# Design review: a minibinder against a bacterial VWFA domain-containing protein

The target was a bacterial protein containing a von Willebrand factor A (VWFA) domain, and the sequence used may represent just one domain of it.

Target sequence: MGSGKTMLYLICDLSGSMAEGGKRLLVRGIVRAVEQYVRLGYAAADIKLVLWKANAAIADWNQDDEVPAELLQCSGSASVDAITELLDEKPSGRVLLLTDGWWTSENDSALKKWKQALPLDTIHIIKIGGDANPRLEGDDVFSAEDFFSALDGWLTPTNQDTFNFKNNDDKR

The site combined hydrophobic and charged side chains from the target's helices and loops. A minibinder of 66 residues met it with its second and third helices.

Starting binder sequence: GMSVKEEVRVLLEKLEKKVEEEKGSEKYEDLKAQFEFLKKSFEIAEKANSERYFIVLKGLIKDVLS

The two are predicted to dock like this:
């Protein structure tokens, strides 16, 4: 059924800092954009929407549904360990993390450790808000207004990606 | 027919007008923030000259206007 589809964990930071400055609406808009990107056929992905605070949970949400109202209810803290516990530390597929990056040094360390345990380029981060943490930087970090760059060319079916340089040699 | 880029420009103009009409309402600050985000995204899409980006933006702006 899902042959050739990748799993996309779309993780939304709902901690207290995310309640400010219209950040919640940007998160909701980007969730909608990701859903449209997949629906338009630009990627073959199954989307799991993750509501992330001190704990993390997969939302009961389908792509045809309105974005859950829970995305507008931001409070408390965000713990990277909650994500890794939910996903058993090694998710199959891709992770898109929507956050303003205002968290503890423990989260910085946990995120770095998690990235190191995963295949290269598994995690992309969309940086939410003009006041987002300036230390949240890297080749895998994208501005919210440039959200398309976080997606384009990244969510490709693994079976279709087997046509790399070596496979072309075999097909002659 | 109108290009998808021009469709997005027209939708952004409509959204801008809606933002001005909502001045003083409780929706104003949220709607303005959405407009500024989408306007900046359109500027980036123009530099990239990406039809896919314009198509996604079209859907987003229609959702905000609906």
């Amino acid at each position: 059924m899902g042959s050739g589809k990748t799993m996309l964990y779309l993780i939304c930071d709902l901690s207290g800092s995310m309640a400010e400055g219209g950040k919640r609406l940007l998160v909701r808009g980007i969730v909608r954009a990701v859903e449209q990107y997949v629906r338009l056929g630009y990627a073959a992905a199954d989307i799991k929407l993750v509501l992330w605070k001190a704990n993390a949970a997969i939302a009961d949400w389908n792509q045809d549904d309105e974005v859950p109202a829970e995305l507008l209810q931001c409070s408390g803290s965000a713990s990277v360990d909650a994500i890794t516990e939910l996903l058993d530390e090694k998710p199959s597929g891709r992770v898109l993390l929507l956050t303003d990056g205002w968290w503890t040094s423990e989260n910085d360390s946990a995120l770095k450790k998690w990235k190191q345990a995963l295949p290269l380029d598994t995690i992309h981060i969309i940086k939410i808000g003009g006041d987002a943490n300036p230390r949240l930087e890297g080749d895998d970090v994208f501005s919210a207004e440039d959200f398309f760059s976080a997606l384009d060319g990244w969510l490709t079916p693994t079976n279709q990606d087997t046509f790399n340089f070596k496979n072309n040699d075999d097909k002659r | 027919g109108m290009s998808v880029k021009e469709e997005v420009r027209v939708l952004l103009e409509k959204l801008e007008k809606k933002v001005e009409e909502e001045k003083g309402s409780e929706k104003y600050e949220d709607l303005k923030a959405q407009f500024e985000f989408l306007k900046k995204s359109f500027e980036i899409a123009e530099k990239a000259n990406s039809e896919r980006y314009f198509i996604v933006l079209k859907g987003l702006i229609k959702d905000v206007l609906s």

At the start, binder helix 2 ran from target L25 and L26 to the loop at A144, E145 and D146. Binder helix 3 covered an aromatic patch of target Y42, F147 and F148, and also reached target R32, A33, Q36 and L40.

All structures and binding outcomes here were computational estimates, and none was measured. Each candidate carried one mutation and was compared with its parent, the best design at that point.

## The aromatic patch and its surroundings

The first candidate changed L to W at position 57, in helix 3, and was predicted to bind worse. Tryptophan lay against target F147 as leucine had, but binder F37 lost that ring, and binder S41 and Y53 lost their hydrogen bonds to the backbone of target E145. The bulky indole probably displaced its neighbours.

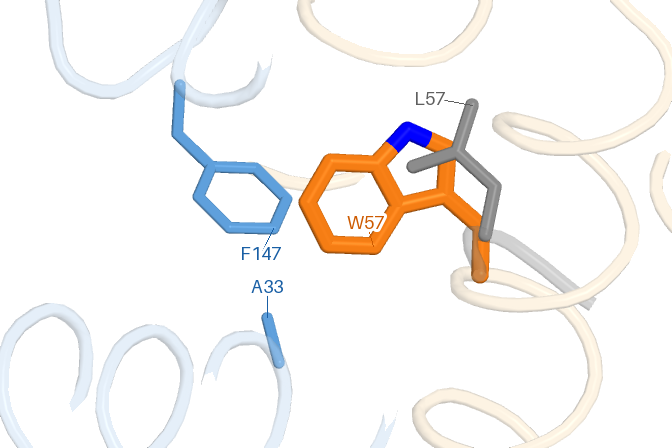
L to W at position 57 near target A33 and F147, with the old side chain gray, the new one orange and target residues blue. These views use one predicted model apiece and draw its polar contacts as dashes; the discussion ignores those that don't recur across predictions.

Next door, V to F at position 56 reduced predicted binding sharply. The ring kept valine's contacts with target A33, Y42, F147 and F148 and added Y37. However, binder Y53 and L57 came away from target F147, and binder I55 from target L40, suggesting that the helix could not seat properly over so large a residue.

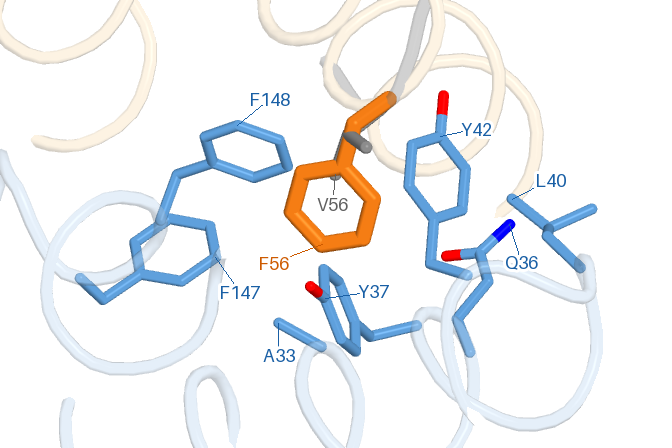
V to F at position 56 among target A33, Y37, Y42, F147 and F148, with the old binder laid onto the new pose.

With G to L at position 59, a turn further along helix 3, predicted binding was essentially unchanged. Glycine had only grazed target Q36, whereas leucine rested against both Q36 and L40. Binder D63 lost its hydrogen bond to target Q36, which may have offset the added packing. The parent kept its glycine.

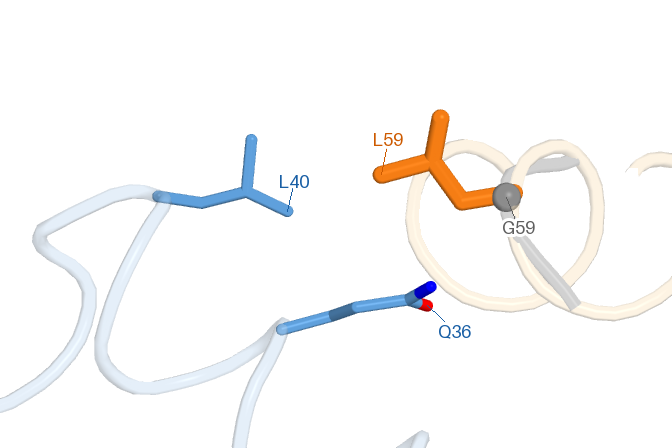
G to L at position 59, beside target Q36 and L40.

In helix 2, S to G at position 41 lowered predicted affinity. Serine's hydrogen bond to the backbone of target E145 gave way to a marginal contact, and helix 3 lost packing against target Y42 and F147. Both the missing hydroxyl and glycine's tendency to loosen a helix could have contributed.

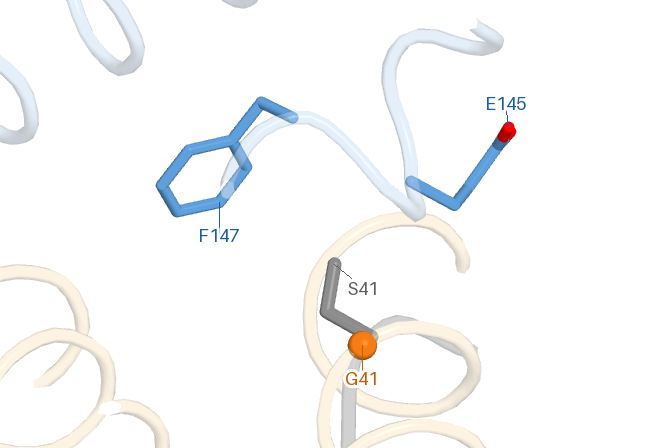
S to G at position 41, with target E145 and F147.

The predicted effect of R to Y at position 52, early in helix 3, was negative. Tyrosine retained the packing against target Y42 and F148, reached Y37 and formed a hydrogen bond to D152. Meanwhile, binder Y53 lost its hold on target E145 and F147, and binder I55 left target L40. The local gains apparently did not cover the cost to the neighbours.

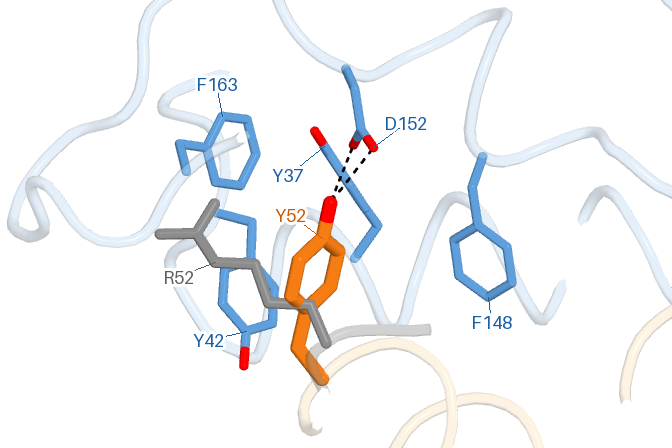
R to Y at position 52, with target Y37, Y42, F148 and D152.

Changing Y to I at position 53, also in helix 3, improved predicted binding. Tyrosine had touched target F147 and F148 and hydrogen-bonded to the backbone of E145; isoleucine kept only F148. A smaller hydrophobic side chain may have fitted more comfortably between the proteins, although the contacts alone did not explain the gain. This candidate became the parent.

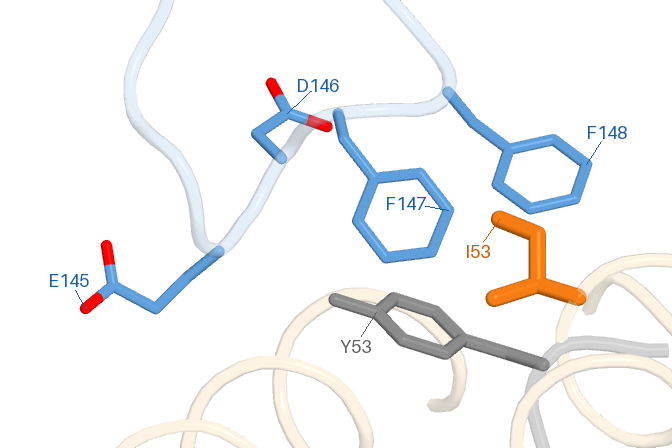
Y to I at position 53, beside target E145, D146, F147 and F148.

## Helix 2 near the acidic loop

On the parent carrying I53, A to M at position 48 in helix 2 reduced predicted binding. Neither side chain made a lasting contact with the target, but binder V56 lost its packing against target F147. The effect was presumably indirect, perhaps through the way the binder's helices fitted together.

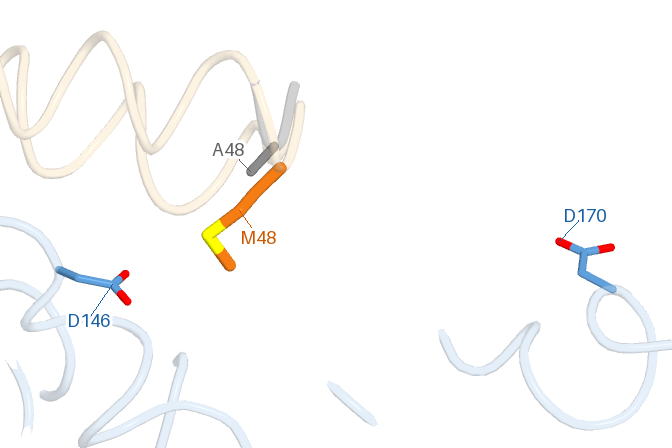
A to M at position 48, with target D146 and D170.

A turn earlier, I to A at position 44 made predicted affinity fall steeply. Isoleucine had spanned target E145 and D146, while alanine reached only D146. Binder F37 also left target A144 and E145 and met G29, and binder D30 gained a salt bridge with target R28. This pattern suggested that isoleucine's bulk held helix 2 in position along the loop, whose acidic residues still offered carbon atoms to pack against.

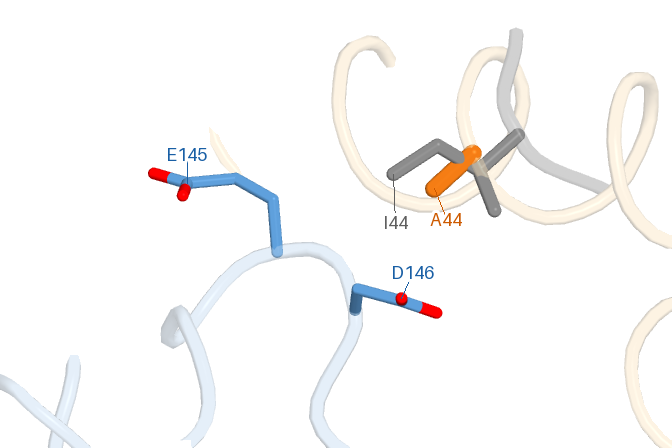
I to A at position 44, against target E145 and D146.

## Helix 3 and its polar partners

The candidate with D to A at position 63, near the binder's C terminus, was predicted to bind worse. Aspartate had formed a salt bridge with target R32, which alanine hardly reached. With no other contact changing, the loss of the charge pair was the likely cause.

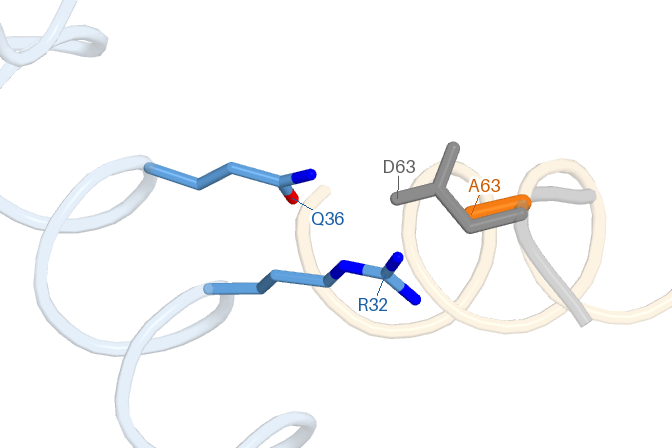
D to A at position 63, near target R32 and Q36.

For G to P at position 59, predicted affinity rose. Proline turned glycine's glancing contact with target Q36 into steady packing and left the other contacts intact. Proline usually strains a helix, but here its compact ring may have filled a small gap or restrained the backbone in a useful shape. The mutation was carried forward alongside I53.

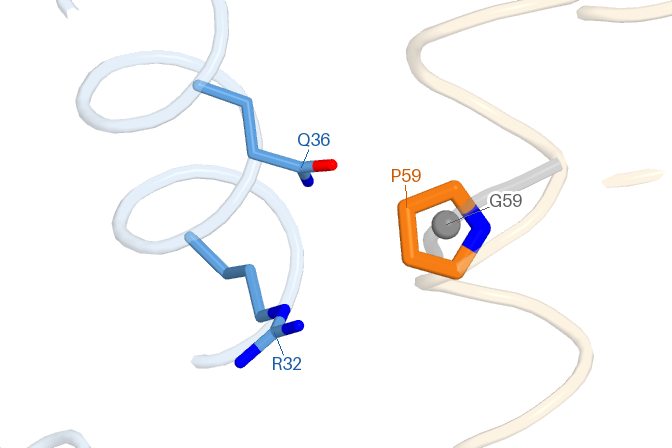
G to P at position 59, with target R32 and Q36.

D to A at position 63 was then tried on this new parent, and predicted binding was greatly reduced. The salt bridge to target R32 disappeared again, as did one that the parent now made between binder D30 and target R24. The agreement across two parents supported a role for the negative charge at position 63.

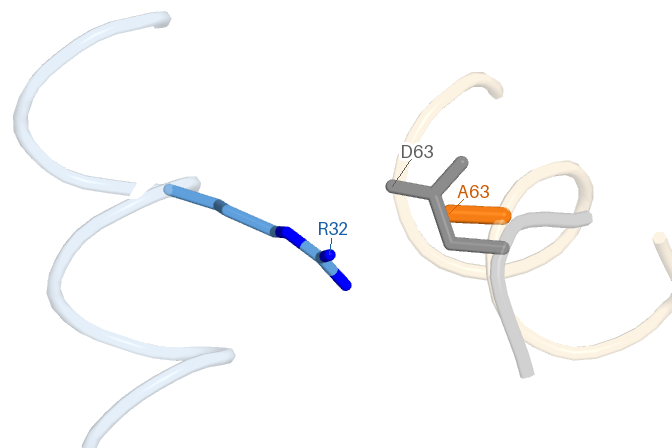
D to A at position 63, facing target R32.

Reversing a charge with R to E at position 52 gave a much lower predicted affinity. In this parent, arginine lay against target Y42 and F148 and formed a salt bridge with D152. Glutamate kept only Y42 and was plausibly repelled by D152. The links from binder D30 to target R24 and from binder V56 to target F147 were also lost.

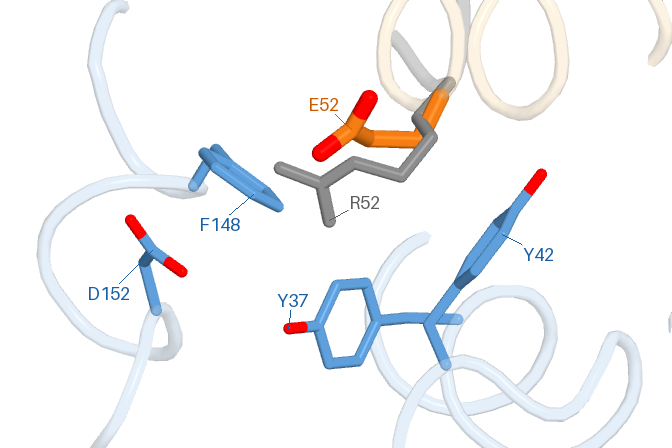
R to E at position 52, among target Y37, Y42, F148 and D152.

P to L at position 59 had a strongly negative predicted effect. Leucine again reached target L40 as well as Q36, but binder R52 lost target F148, binder V56 lost target F147, and binder D30 lost its bridge to target R24. Since leucine had earlier only matched glycine, the benefit at this position seemed to depend on proline's particular shape.

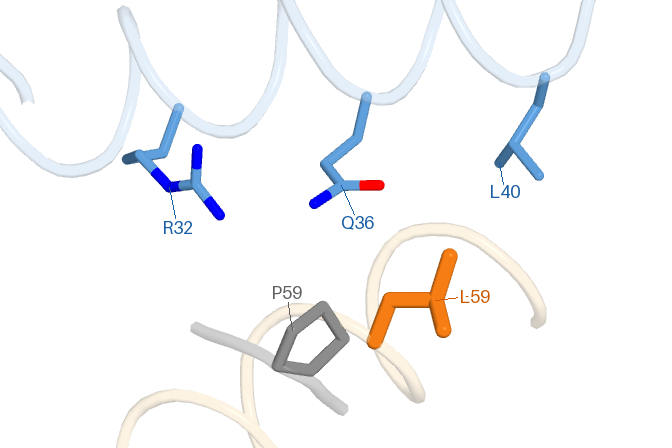
P to L at position 59, with target R32, Q36 and L40.

The conservative mutation R to K at position 52 lowered predicted affinity. Lysine preserved the salt bridge with target D152 and the contact with Y42 but not that with F148, and binder V56 slipped off target F147. Taken with the tyrosine and glutamate results, this suggested that arginine served by combining positive charge with a long, flat-ended side chain suited to aromatic neighbours.

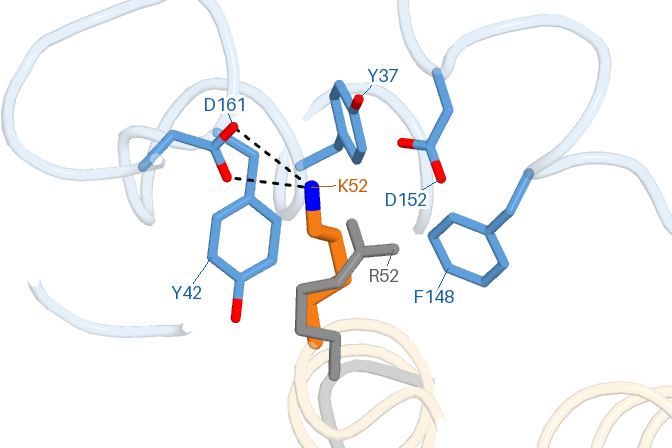
R to K at position 52, beside target Y37, Y42, F148 and D152.

## The margins of the interface

A to M at position 48 was repeated with P59 in place, and the candidate was predicted to bind far worse. Neither residue engaged the target steadily and no other contact changed, so the contacts left the result unexplained. Crowding within the binder was one possibility consistent with both attempts.

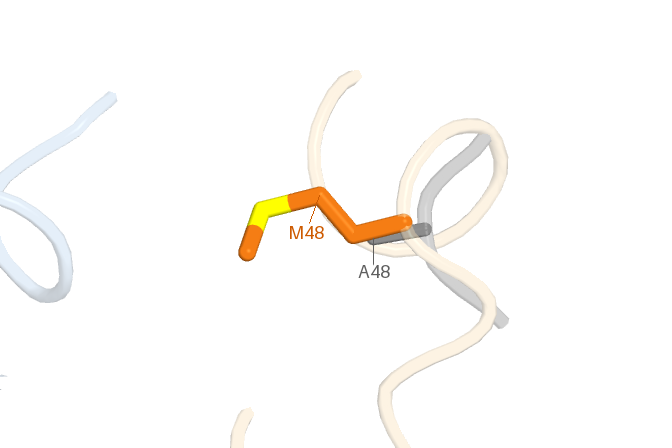
A to M at position 48, with no target residue near enough to be drawn.

After K to A at position 62, late in helix 3, predicted affinity stayed about level. Neither lysine nor alanine had a stable partner on the target, so this charge appeared dispensable, unlike that of the adjacent binder D63. The mutation was not carried forward.

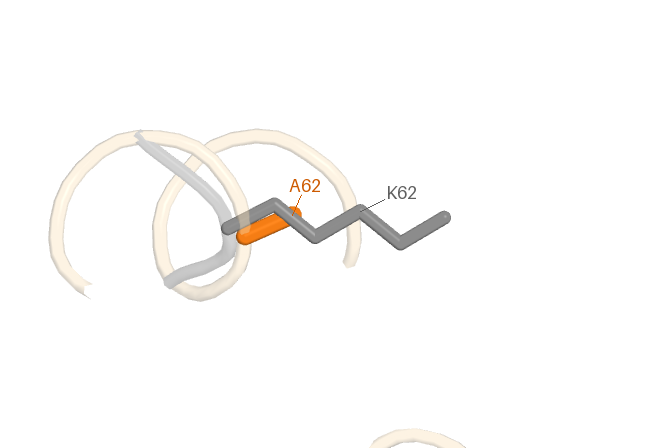
K to A at position 62, with no target residue within drawing range.

Early in helix 2, D to Q at position 30 reduced predicted binding severely. Glutamine still leaned on target L25, but the neutral amide could not replace aspartate's salt bridge with target R24. The other contacts held, pointing to charge as the important feature.

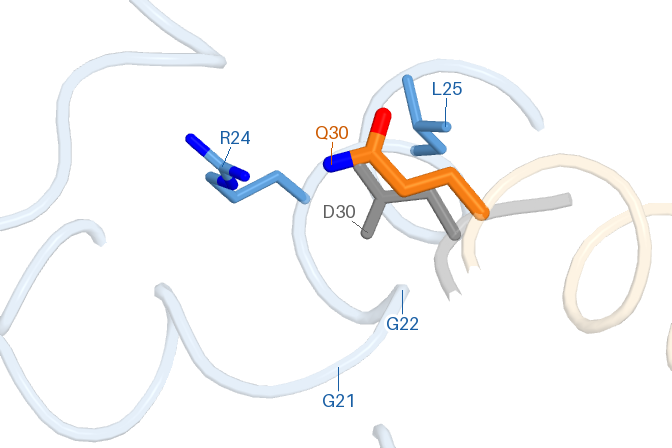
D to Q at position 30, with target G21, G22, R24 and L25.

One turn along, A to T at position 33 had a negative predicted effect. Alanine had only brushed target G21, G22 and L26, whereas threonine pressed against G22 and L26. Binder D30 lost its bridge to target R24 and binder R52 came off target F148, so the branched side chain may have nudged the binder out of place.

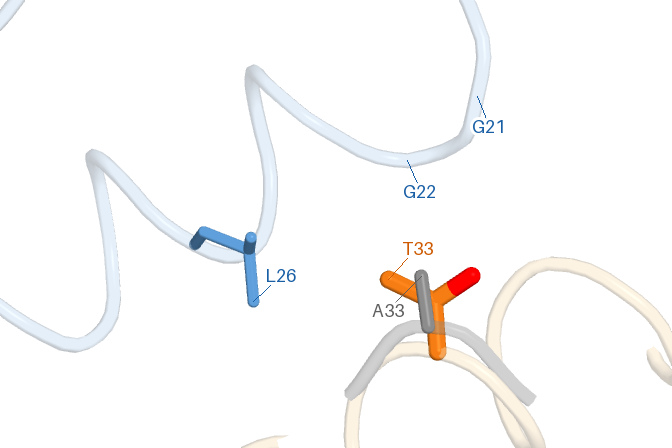
A to T at position 33, near target G21, G22 and L26.

## The whole interface

The best design overall combined Y to I at position 53 with G to P at position 59. It was predicted to bind far better than the starting design, and its interface was modelled with confidence.

Final binder sequence: GMSVKEEVRVLLEKLEKKVEEEKGSEKYEDLKAQFEFLKKSFEIAEKANSERIFIVLKPLIKDVLS

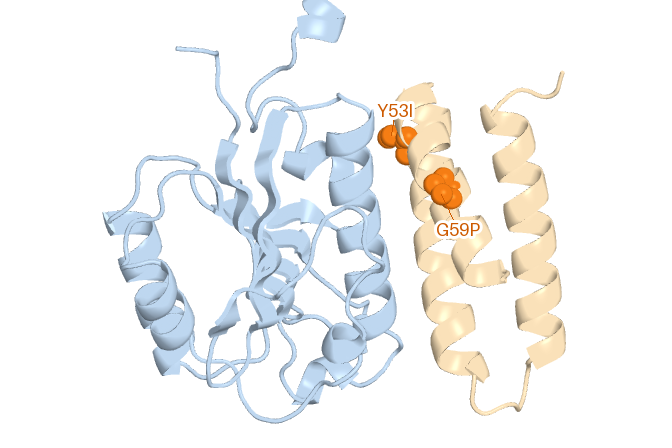
The whole final complex, with the target pale blue, the binder pale orange and the side chains that differ from the start as orange spheres.

The predictions favored a closely fitted hydrophobic center built largely from medium-sized side chains: binder I53 against target F148, binder V56 against target A33, Q36, F147 and F148, and leucine over tryptophan at position 57. Along the target's acidic loop, they preferred the bulk of binder I44 and the hydroxyl of binder S41. Proline was the best residue tried at position 59, opposite target Q36. Binder Q34, F37, K40, I55 and L60 also lined the interface but were never varied.

Around that center, the predictions favored complementary charges: aspartate at binder position 30 for target R24, aspartate at position 63 for target R32, and arginine at position 52 for target D152 and the nearby rings. They disfavored removing or reversing those charges, trimming positions 41 and 44, placing large aromatics at 56 and 57, and enlarging the alanines at 33 and 48. Extra contact at one residue generally brought no predicted benefit when it cost established contacts elsewhere.